The target is a polyhydroxyalkanoic acid system family protein from Candidatus Accumulibacter.

Target sequence: MSDIIIRRQHGKSLAEARASAEHMASELNEEFDLSYHWDGDVMRFKRPGVAGDLSVDDQQVALNIRLGFLLFALKPTIEREIHRFFDENFPS

Starting antibody Fv, with heavy chain (HC) and light chain (LC) each numbered sequentially: VH: EVQLQQSGPELVKPGASVKISCKASGYTLKGHTMNWVKQSHGKNLEWIGLIYLSNGETRYNQKFKGKATLTVDKSSRTAYMELLSLTSEDSAVYYCARLNVLNIDNDVWGAGTTVTVSS VL: DIQMTQTTSSLSASLGDRVTISCRASQDVFLMLHWYQQKPDGTVNLLIFYISKLRSGVPSRFSGSGSGTDYSLTISNLEQEDIATYFCQQGFDEPATFGGGTKLEIK

Here is the predicted structure of the unmutated complex.
């Protein structure tokens, strides 16, 4: 079950979309200590209490974030920050 | 050092309710939660729920919805758990535990409150 | 609910021994795996959080390891004060859940 879901058509080539995903992941790692790795066409994120994935195909990008239940009171703040990074790397 | 002071043991009759308290020393941070844990027969630990000490927001284990009600008095830094419609299955030791969700290495547990339900 | 399983309910060991206590989660808990010690008098203390990080003041003879669903608590050089019951606990999915505990006794 995901707590934050962002889905967008990206208008890029698949190679460009994956590069943007990698750049966003690097920024998330710097800001939030979220490590990541690719599992086929899906990028997986994690830190204590946060897990997520980002899938990229030739048309769209989808980000799903699960928050540990202890973080739910902070969800609005976390969601705003995630949206900001996503918008910077995948502007619509 | 933070300490949690729990109210004393309770002996109650079936069908009654009981309200136990947990007072925290020290200051309250935004991420502080008071968690409640039931220990049955000196063995099994079950998480009952939590309350955010700063704003009174709660989360409950589904199993304990309707059984337990969590509240907080912010001015006295005291959390409460009320147990309703008591049966012998509610006889247990109940712990409070304060956890900062942003920094869990500072969690601390109270000494426990024994609740005995007997006719 | 995430089930936490400690298959060994009690364990006997000698002073100075190295002891390993196992815990298995029914699914990934995303680093939110913690170990608690409950002394015979009922006192509960956090020992290890986030799988392997020692809480301040916990002796270095305690260590934690694991990933995914399989976790361990290791006590090296067992001391008399380590007589206790040890619980693993996950804090990722609601409800938080505990293992059944492993009681450690000195032979």
């Amino acid at each position: 079950m995901s707590d934050i879901i962002i889905r967008r058509q990206h208008g890029k080539s698949l190679a460009e979309a994956r590069a943007s995903a990698e750049h966003m992941a690097s920024e998330l790692n710097e800001e939030f200590d979220l490590s990541y790795h690719w599992d086929g066409d899906v990028m997986r994120f994690k830190r204590p209490g946060v897990a997520g994935d980002l899938s990229v195909d030739d048309q769209q990008v989808a980000l799903n974030i699960r928050l540990g239940f202890l973080l739910f009171a902070l969800k609005p703040t976390i969601e705003r920050e995630i949206h900001r990074f996503f918008d910077e790397n995948f502007p619509s | 050092e933070v300490q949690l002071q729990q109210s004393g043991p309770e002996l109650v009759k079936p069908g009654a309710s009981v309200k136990i308290s947990c007072k925290a020393s020290g200051y309250t941070l935004k991420g502080h939660t008071m968690n409640w844990v039931k220990q049955s027969h000196g063995k099994n630990l079950e998480w009952i729920g939590l309350i955010y000490l700063s704003n009174g927001e709660t989360r409950y284990n589904q199993k304990f919805k309707g059984k337990a009600t969590l509240t907080v008095d912010k001015s006295s830094r005291t959390a409460y758990m009320e147990l309703l419609s008591l049966t012998s299955e509610d006889s247990a030791v109940y712990y409070c535990a304060r956890l900062n969700v942003l920094n869990i290495d500072n969690d601390v547990w109270g000494a426990g409150t024994t609740v005995t339900v007997s006719s | 609910d995430i089930q936490m399983t400690q298959t060994t309910s009690s364990l006997s060991a000698s002073l100075g021994d190295r002891v390993t206590i196992s815990c298995r989660a029914s699914q990934d808990v995303f680093l939110m795996l913690h170990w608690y010690q409950q002394k015979p008098d009922g006192t509960v203390n956090l020992l290890i959080f986030y799988i392997s990080k020692l809480r301040s003041g916990v002796p270095s003879r305690f260590s934690g390891s694991g990933s995914g669903t399989d976790y361990s608590l290791t006590i090296s050089n067992l001391e008399q004060e380590d007589i206790a019951t040890y619980f693993c606990q996950q804090g990722f999915d609601e409800p938080a859940t505990f293992g059944g505990g492993t009681k450690l006794e000195i032979k």

All structures and outcomes here are computed predictions rather than measurements, and real binding may differ.

## Mutant 1

The first mutant is HC Leu102→Ile + LC Phe92→Trp. In CDR-H3, Leu102 rests against target Leu74. In CDR-L3, Phe92 lies on target Gly49, Leu67 and Gly68, and its backbone hydrogen-bonds to that of target Phe69.

Predicted affinity rises over the starting design, and this mutant becomes the incumbent, the design on which further mutations are made. Both new residues keep the old contacts, and LC Trp92 also reaches target Arg66. The larger indole ring may cover this glycine-rich surface more fully, although the gain cannot be assigned to either mutation alone.

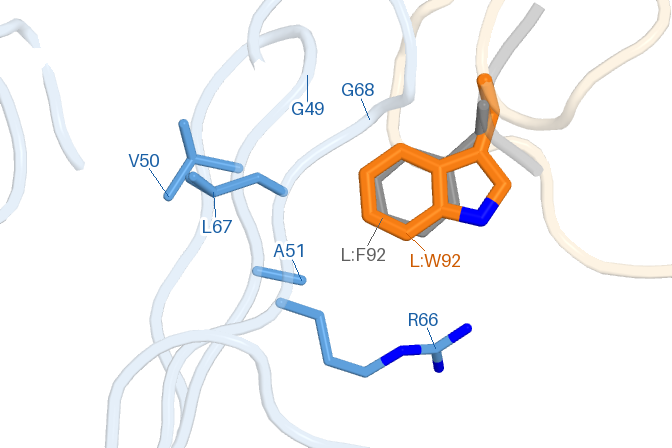
LC Phe92→Trp, with the old side chain gray, the new one orange, and target Gly49 to Ala51 and Arg66 to Gly68 blue. Only one of the repeated predictions is pictured each time, with dashes for its possible hydrogen bonds; the discussion ignores those that don't recur across predictions.

## Mutant 2

HC Leu50→Gln + LC Leu31→Val alters two leucines. The first, in CDR-H2, only grazes target Phe69 and Leu70, while the second, in CDR-L1, sits against target Arg47 and Pro48.

The mutant ranks far lower than the incumbent and is dropped. It cannot be placed reliably on the target, so its contacts are unknown. Valine may be too short to reach its partners, or glutamine too polar for its hydrophobic neighbours.

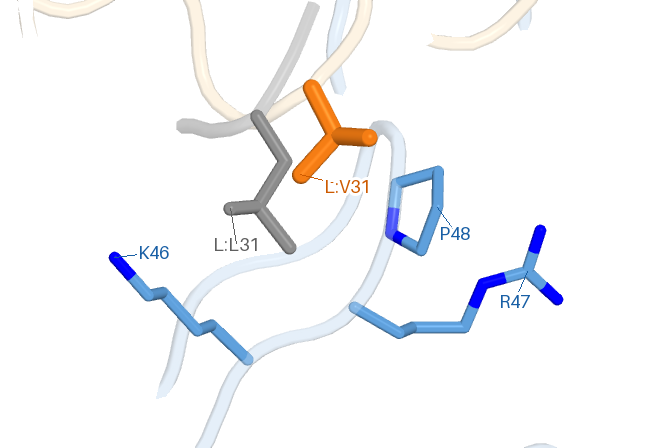
LC Leu31→Val beside target Lys46, Arg47 and Pro48.

## Mutant 3

LC Phe30→Arg replaces a CDR-L1 residue that contacts target Ala51 and shares a backbone hydrogen bond with target Gly49.

The mutation is predicted to be harmful, and the incumbent stays. No dependable bound structure emerges, but a positive charge plausibly suits this site poorly, with target Lys46, Arg47 and Arg66 in the vicinity.

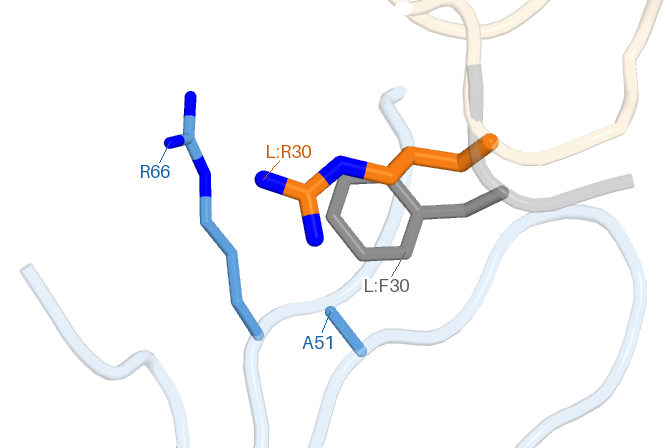
LC Phe30→Arg with target Ala51 and Arg66.

## Mutant 4

In CDR-L3, LC Glu94→Pro changes a residue that leans on target Phe69.

Predicted affinity falls sharply, and the glutamate is retained. The binding geometry is uncertain. Proline restricts the backbone and lacks an amide hydrogen, so it may distort the loop that also holds LC Trp92 against the target.

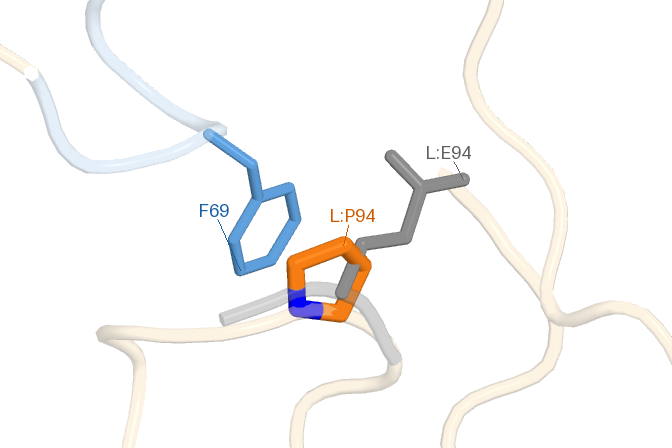
LC Glu94→Pro next to target Phe69.

## Mutant 5

LC Trp92→Tyr exchanges one aromatic ring for another. The tryptophan covers target Gly49 and Arg66 to Gly68 and makes the backbone hydrogen bond to target Phe69.

This mutant is expected to be a much weaker binder than the incumbent and is set aside. It has no trustworthy pose. Smaller size may be only part of the reason, since phenylalanine sits here in the starting design; the tyrosine hydroxyl could also be hard to accommodate.

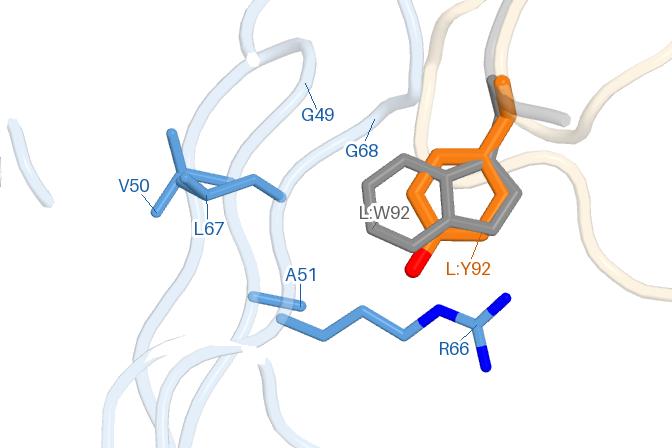
LC Trp92→Tyr with target Gly49 to Ala51 and Arg66 to Gly68.

## Mutant 6

HC Leu50→Val + HC Val101→Tyr shrinks one side chain and enlarges another. Leu50 lightly brushes target Phe69 and Leu70, and Val101, in CDR-H3, presses on target Leu70.

The pair ranks lower than the incumbent and is not kept. Its placement is too uncertain to reveal contacts. Tyrosine may crowd target Leu70, or losing HC Leu50 may matter, as it might in mutant 2; neither mutant isolates that position.

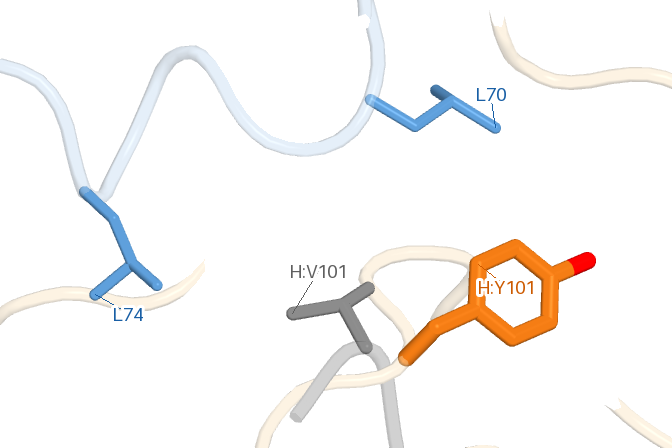
HC Val101→Tyr near target Leu70 and Leu74.

## Mutant 7

LC Trp92→Ser puts a small polar residue in place of the ring that spans target Gly49, Arg66, Leu67 and Gly68.

Predicted affinity falls steeply, so tryptophan remains. No reliable complex is obtained. Serine could in principle make the same backbone hydrogen bond, which suggests that the broad side chain is what the position needs.

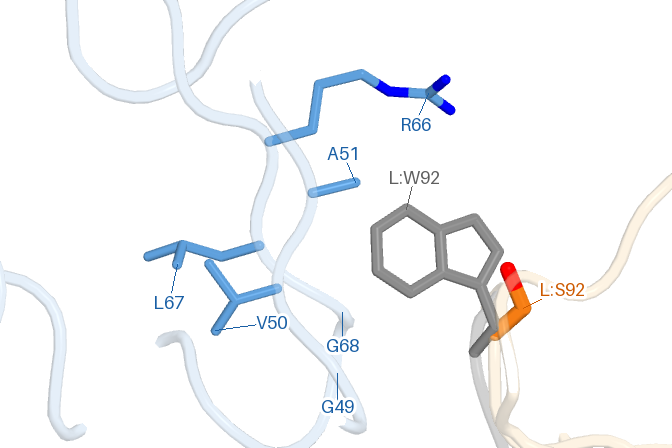
LC Trp92→Ser, laid onto the earlier design's pose, with target Gly49 to Ala51 and Arg66 to Gly68.

## Mutant 8

LC Phe30→Lys + LC Glu94→Tyr changes two loops at once. Phe30 touches target Ala51 and bonds through its backbone to target Gly49, while Glu94 meets target Phe69.

Together the mutations are predicted to be very harmful, and both are discarded. The pose is unresolved. Lysine may meet the same charge repulsion proposed for arginine, and tyrosine may fit poorly in CDR-L3, but their effects cannot be separated.

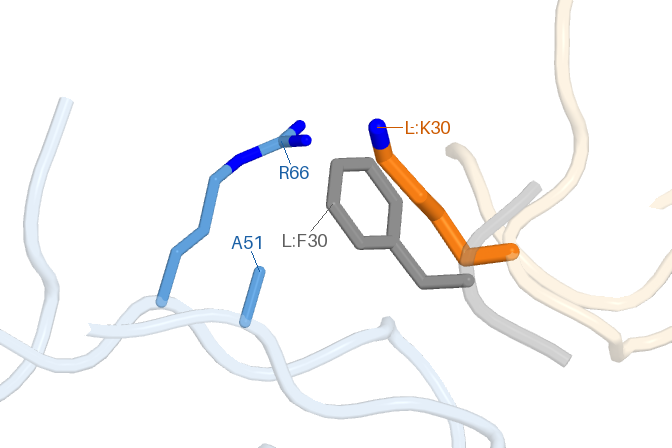
LC Phe30→Lys beside target Ala51 and Arg66.

## Mutant 9

HC Arg59→Gln + LC Asp93→Gly removes two charges. Arg59, in CDR-H2, has marginal contact with target Phe69 and Phe72, and Asp93, in CDR-L3, just reaches target Phe69.

The result is expected to be a weaker binder, leaving the incumbent in place. HC Gln59 settles against target Phe69, while LC Gly93 stays marginal. Elsewhere, HC Tyr52 loses its hydrogen bond to the target Leu70 backbone, LC Met32 leaves target Pro48, and LC Ala96 leaves target Phe69. Glycine may loosen its loop, though either mutation could cause this wider shift.

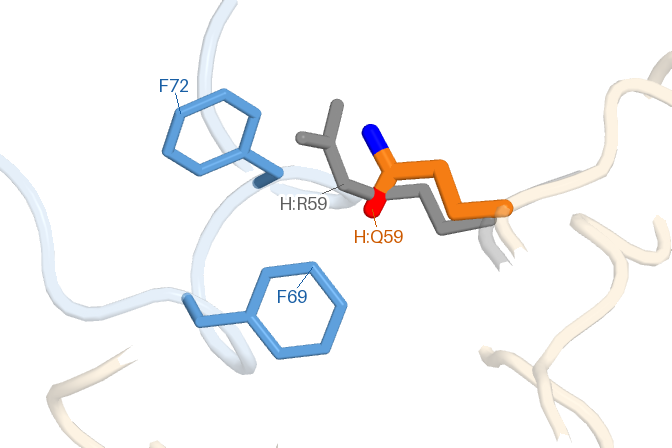
HC Arg59→Gln with target Phe69 and Phe72, the old binder laid onto the new pose.

## Mutant 10

HC Leu99→Lys introduces a charge at a CDR-H3 position that skims target Leu70.

Predicted affinity is essentially unchanged, and the incumbent stands. Lysine keeps the same faint contact, while HC Val101 no longer rests on target Leu70. The position is probably peripheral enough for the charge to remain solvated.

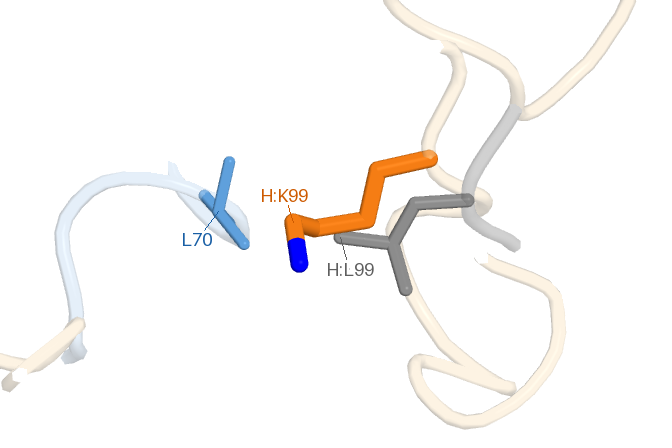
HC Leu99→Lys near target Leu70.

## Mutant 11

HC Leu99→Phe places an aromatic ring at the same position on the fringe of target Leu70.

This mutant ranks about level with the incumbent and is not adopted. Phenylalanine makes no consistent contact with the target. Similar outcomes for leucine, lysine and phenylalanine suggest that this side chain contributes little to the interface.

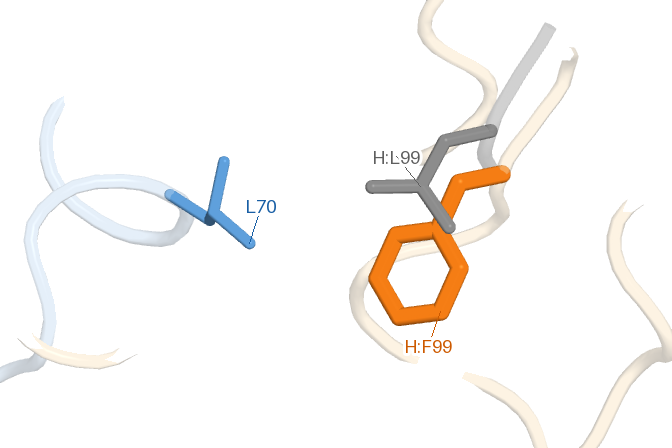
HC Leu99→Phe with target Leu70.

## Mutant 12

HC Tyr52→Phe + LC Tyr50→Glu replaces two tyrosines. The first, in CDR-H2, hydrogen-bonds to the backbone of target Leu70 and touches target Ala73. The second, in CDR-L2, lies against target Pro48.

The pair is predicted to be harmless but offers no gain, so both tyrosines stay. HC Phe52 keeps the contact with target Ala73 and loses the hydrogen bond, and LC Glu50 still meets target Pro48. Neither that bond nor the LC ring appears essential, unless the two mutations offset each other.

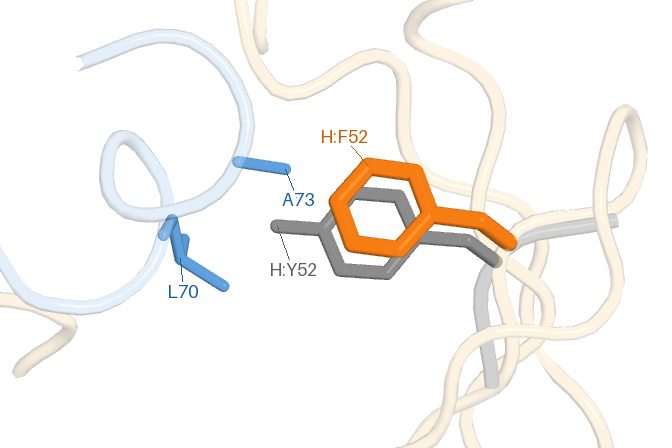
HC Tyr52→Phe beside target Leu70 and Ala73.

## Mutant 13

LC Phe30→Val puts a small branched side chain where the ring contacts target Ala51 and the backbone pairs with target Gly49.

The mutant ranks higher and becomes the incumbent. Valine preserves the backbone hydrogen bond and now nestles against target Lys46, Gly49, Val50 and Ala51. Its compact shape and preference for an extended backbone may let CDR-L1 lie closer to the target strand, without the positive charge of arginine or lysine.

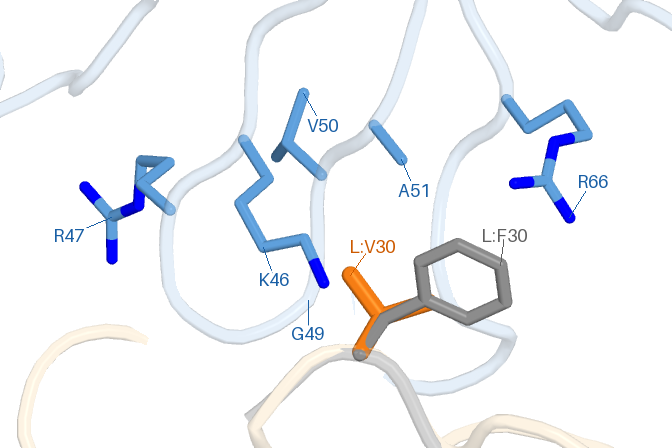
LC Phe30→Val among target Lys46, Arg47, Gly49, Val50, Ala51 and Arg66.

## Mutant 14

LC Gly91→Asn adds a side chain in CDR-L3, where glycine scarcely reaches target Phe69 and Leu70.

The mutation is predicted to be helpful and is carried into the new incumbent. Asparagine sits against target Leu70, probably filling space that glycine leaves empty. No new hydrogen bond to the target is seen for it, although replacing glycine could also steady the loop.

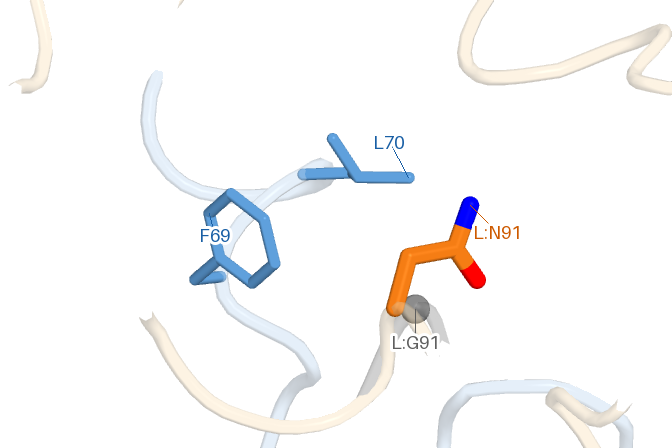
LC Gly91→Asn next to target Phe69 and Leu70.

## Mutant 15

HC Arg59→Tyr substitutes an aromatic residue for the arginine at the edge of target Phe69 and Phe72.

Predicted affinity holds about steady, and arginine is kept. Tyrosine lies against target Phe72, and HC Leu50 gains contact with target Phe69. These added contacts bring no evident benefit, and the structure does not explain why.

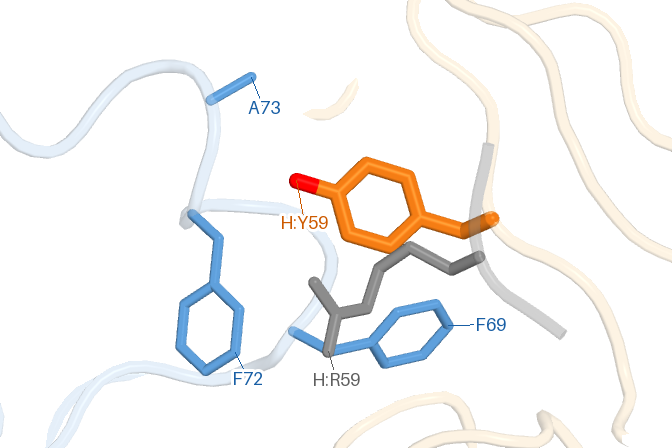
HC Arg59→Tyr with target Phe69, Phe72 and Ala73.

## Mutant 16

HC Arg59→His places a smaller, more polar ring where arginine grazes target Phe69 and Phe72.

The mutant ranks alongside the incumbent and does not replace it. Histidine retains only a slight touch on target Phe69. Together with the tyrosine result, this suggests a tolerant position and hints that LC Asp93→Gly was the costlier part of mutant 9.

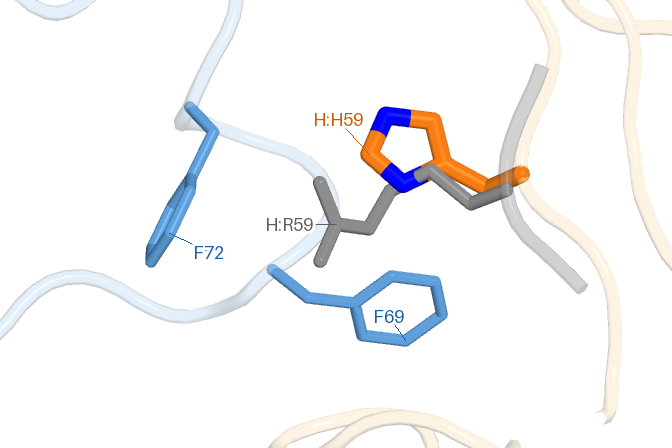
HC Arg59→His near target Phe69 and Phe72.

## Mutant 17

In CDR-L1, LC Met32→His replaces a flexible side chain that lies across target Pro48 and Gly49.

Predicted affinity falls, and methionine stays. Histidine still touches target Pro48 and forms a hydrogen bond to the backbone of target Gly49, while HC Leu50, Tyr52 and Arg59 gain contact with target Phe72. However, LC Val30 loses both its backbone bond and its packing with target Gly49, and the incumbent's salt bridge from LC Asp28 to target Lys46 breaks. The binder seems to shift toward target Phe72, giving up more valuable CDR-L1 interactions.

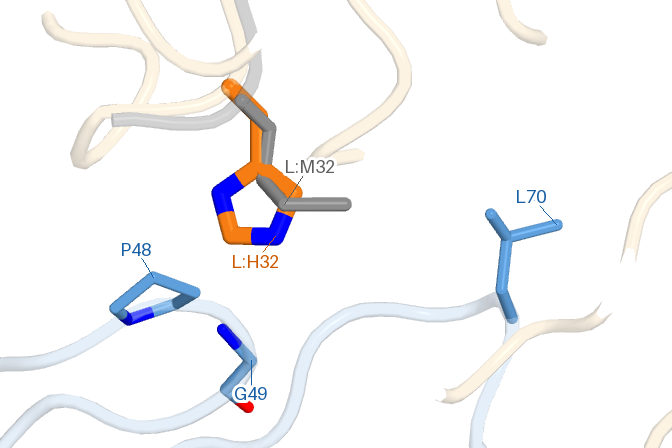
LC Met32→His beside target Pro48, Gly49 and Leu70.

## The final design

The best design is mutant 14, which carries HC Leu102→Ile + LC Phe30→Val + LC Gly91→Asn + LC Phe92→Trp. It ranks far higher than the starting design, and its interface is predicted with moderate confidence.

Final sequence: VH: EVQLQQSGPELVKPGASVKISCKASGYTLKGHTMNWVKQSHGKNLEWIGLIYLSNGETRYNQKFKGKATLTVDKSSRTAYMELLSLTSEDSAVYYCARLNVINIDNDVWGAGTTVTVSS VL: DIQMTQTTSSLSASLGDRVTISCRASQDVVLMLHWYQQKPDGTVNLLIFYISKLRSGVPSRFSGSGSGTDYSLTISNLEQEDIATYFCQQNWDEPATFGGGTKLEIK

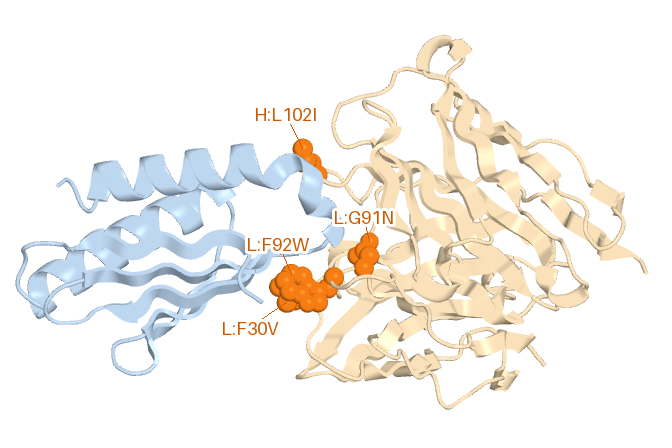
The final complex, with the target pale blue, the binder pale orange, and side chains that differ from the start as orange spheres.

## What the predictions favor

The predictions favor close, mostly nonpolar packing on target Lys46 to Ala51 and Arg66 to Leu74, with backbone hydrogen bonds from LC position 30 to target Gly49 and from LC position 92 to target Phe69. Among the residues tried, LC position 30 does best with compact, uncharged valine, and LC position 91 with asparagine reaching target Leu70. At LC position 92, broad tryptophan is strongly preferred to tyrosine or serine.

Around these positions, hydrophobic LC Leu31 and Met32 cover target Pro48, and acidic LC Asp28 pairs with target Lys46. Framework residue HC Trp47 joins LC Glu94 and Ala96 around target Phe69, while aliphatic HC Val101 and Ile102 meet target Leu70 and Leu74. HC positions 59 and 99 tolerate the single mutations tried without predicted gain.

The predictions argue against a positive charge at LC position 30, proline at LC position 94 and histidine at LC position 32. Replacing HC Leu50, HC Val101, LC Leu31 or LC Asp93 also warrants caution, though that evidence comes only from paired mutations. Extra contact with target Phe72 shows no predicted benefit, and a new contact is disfavored when it costs the backbone pairing and salt bridge along CDR-L1.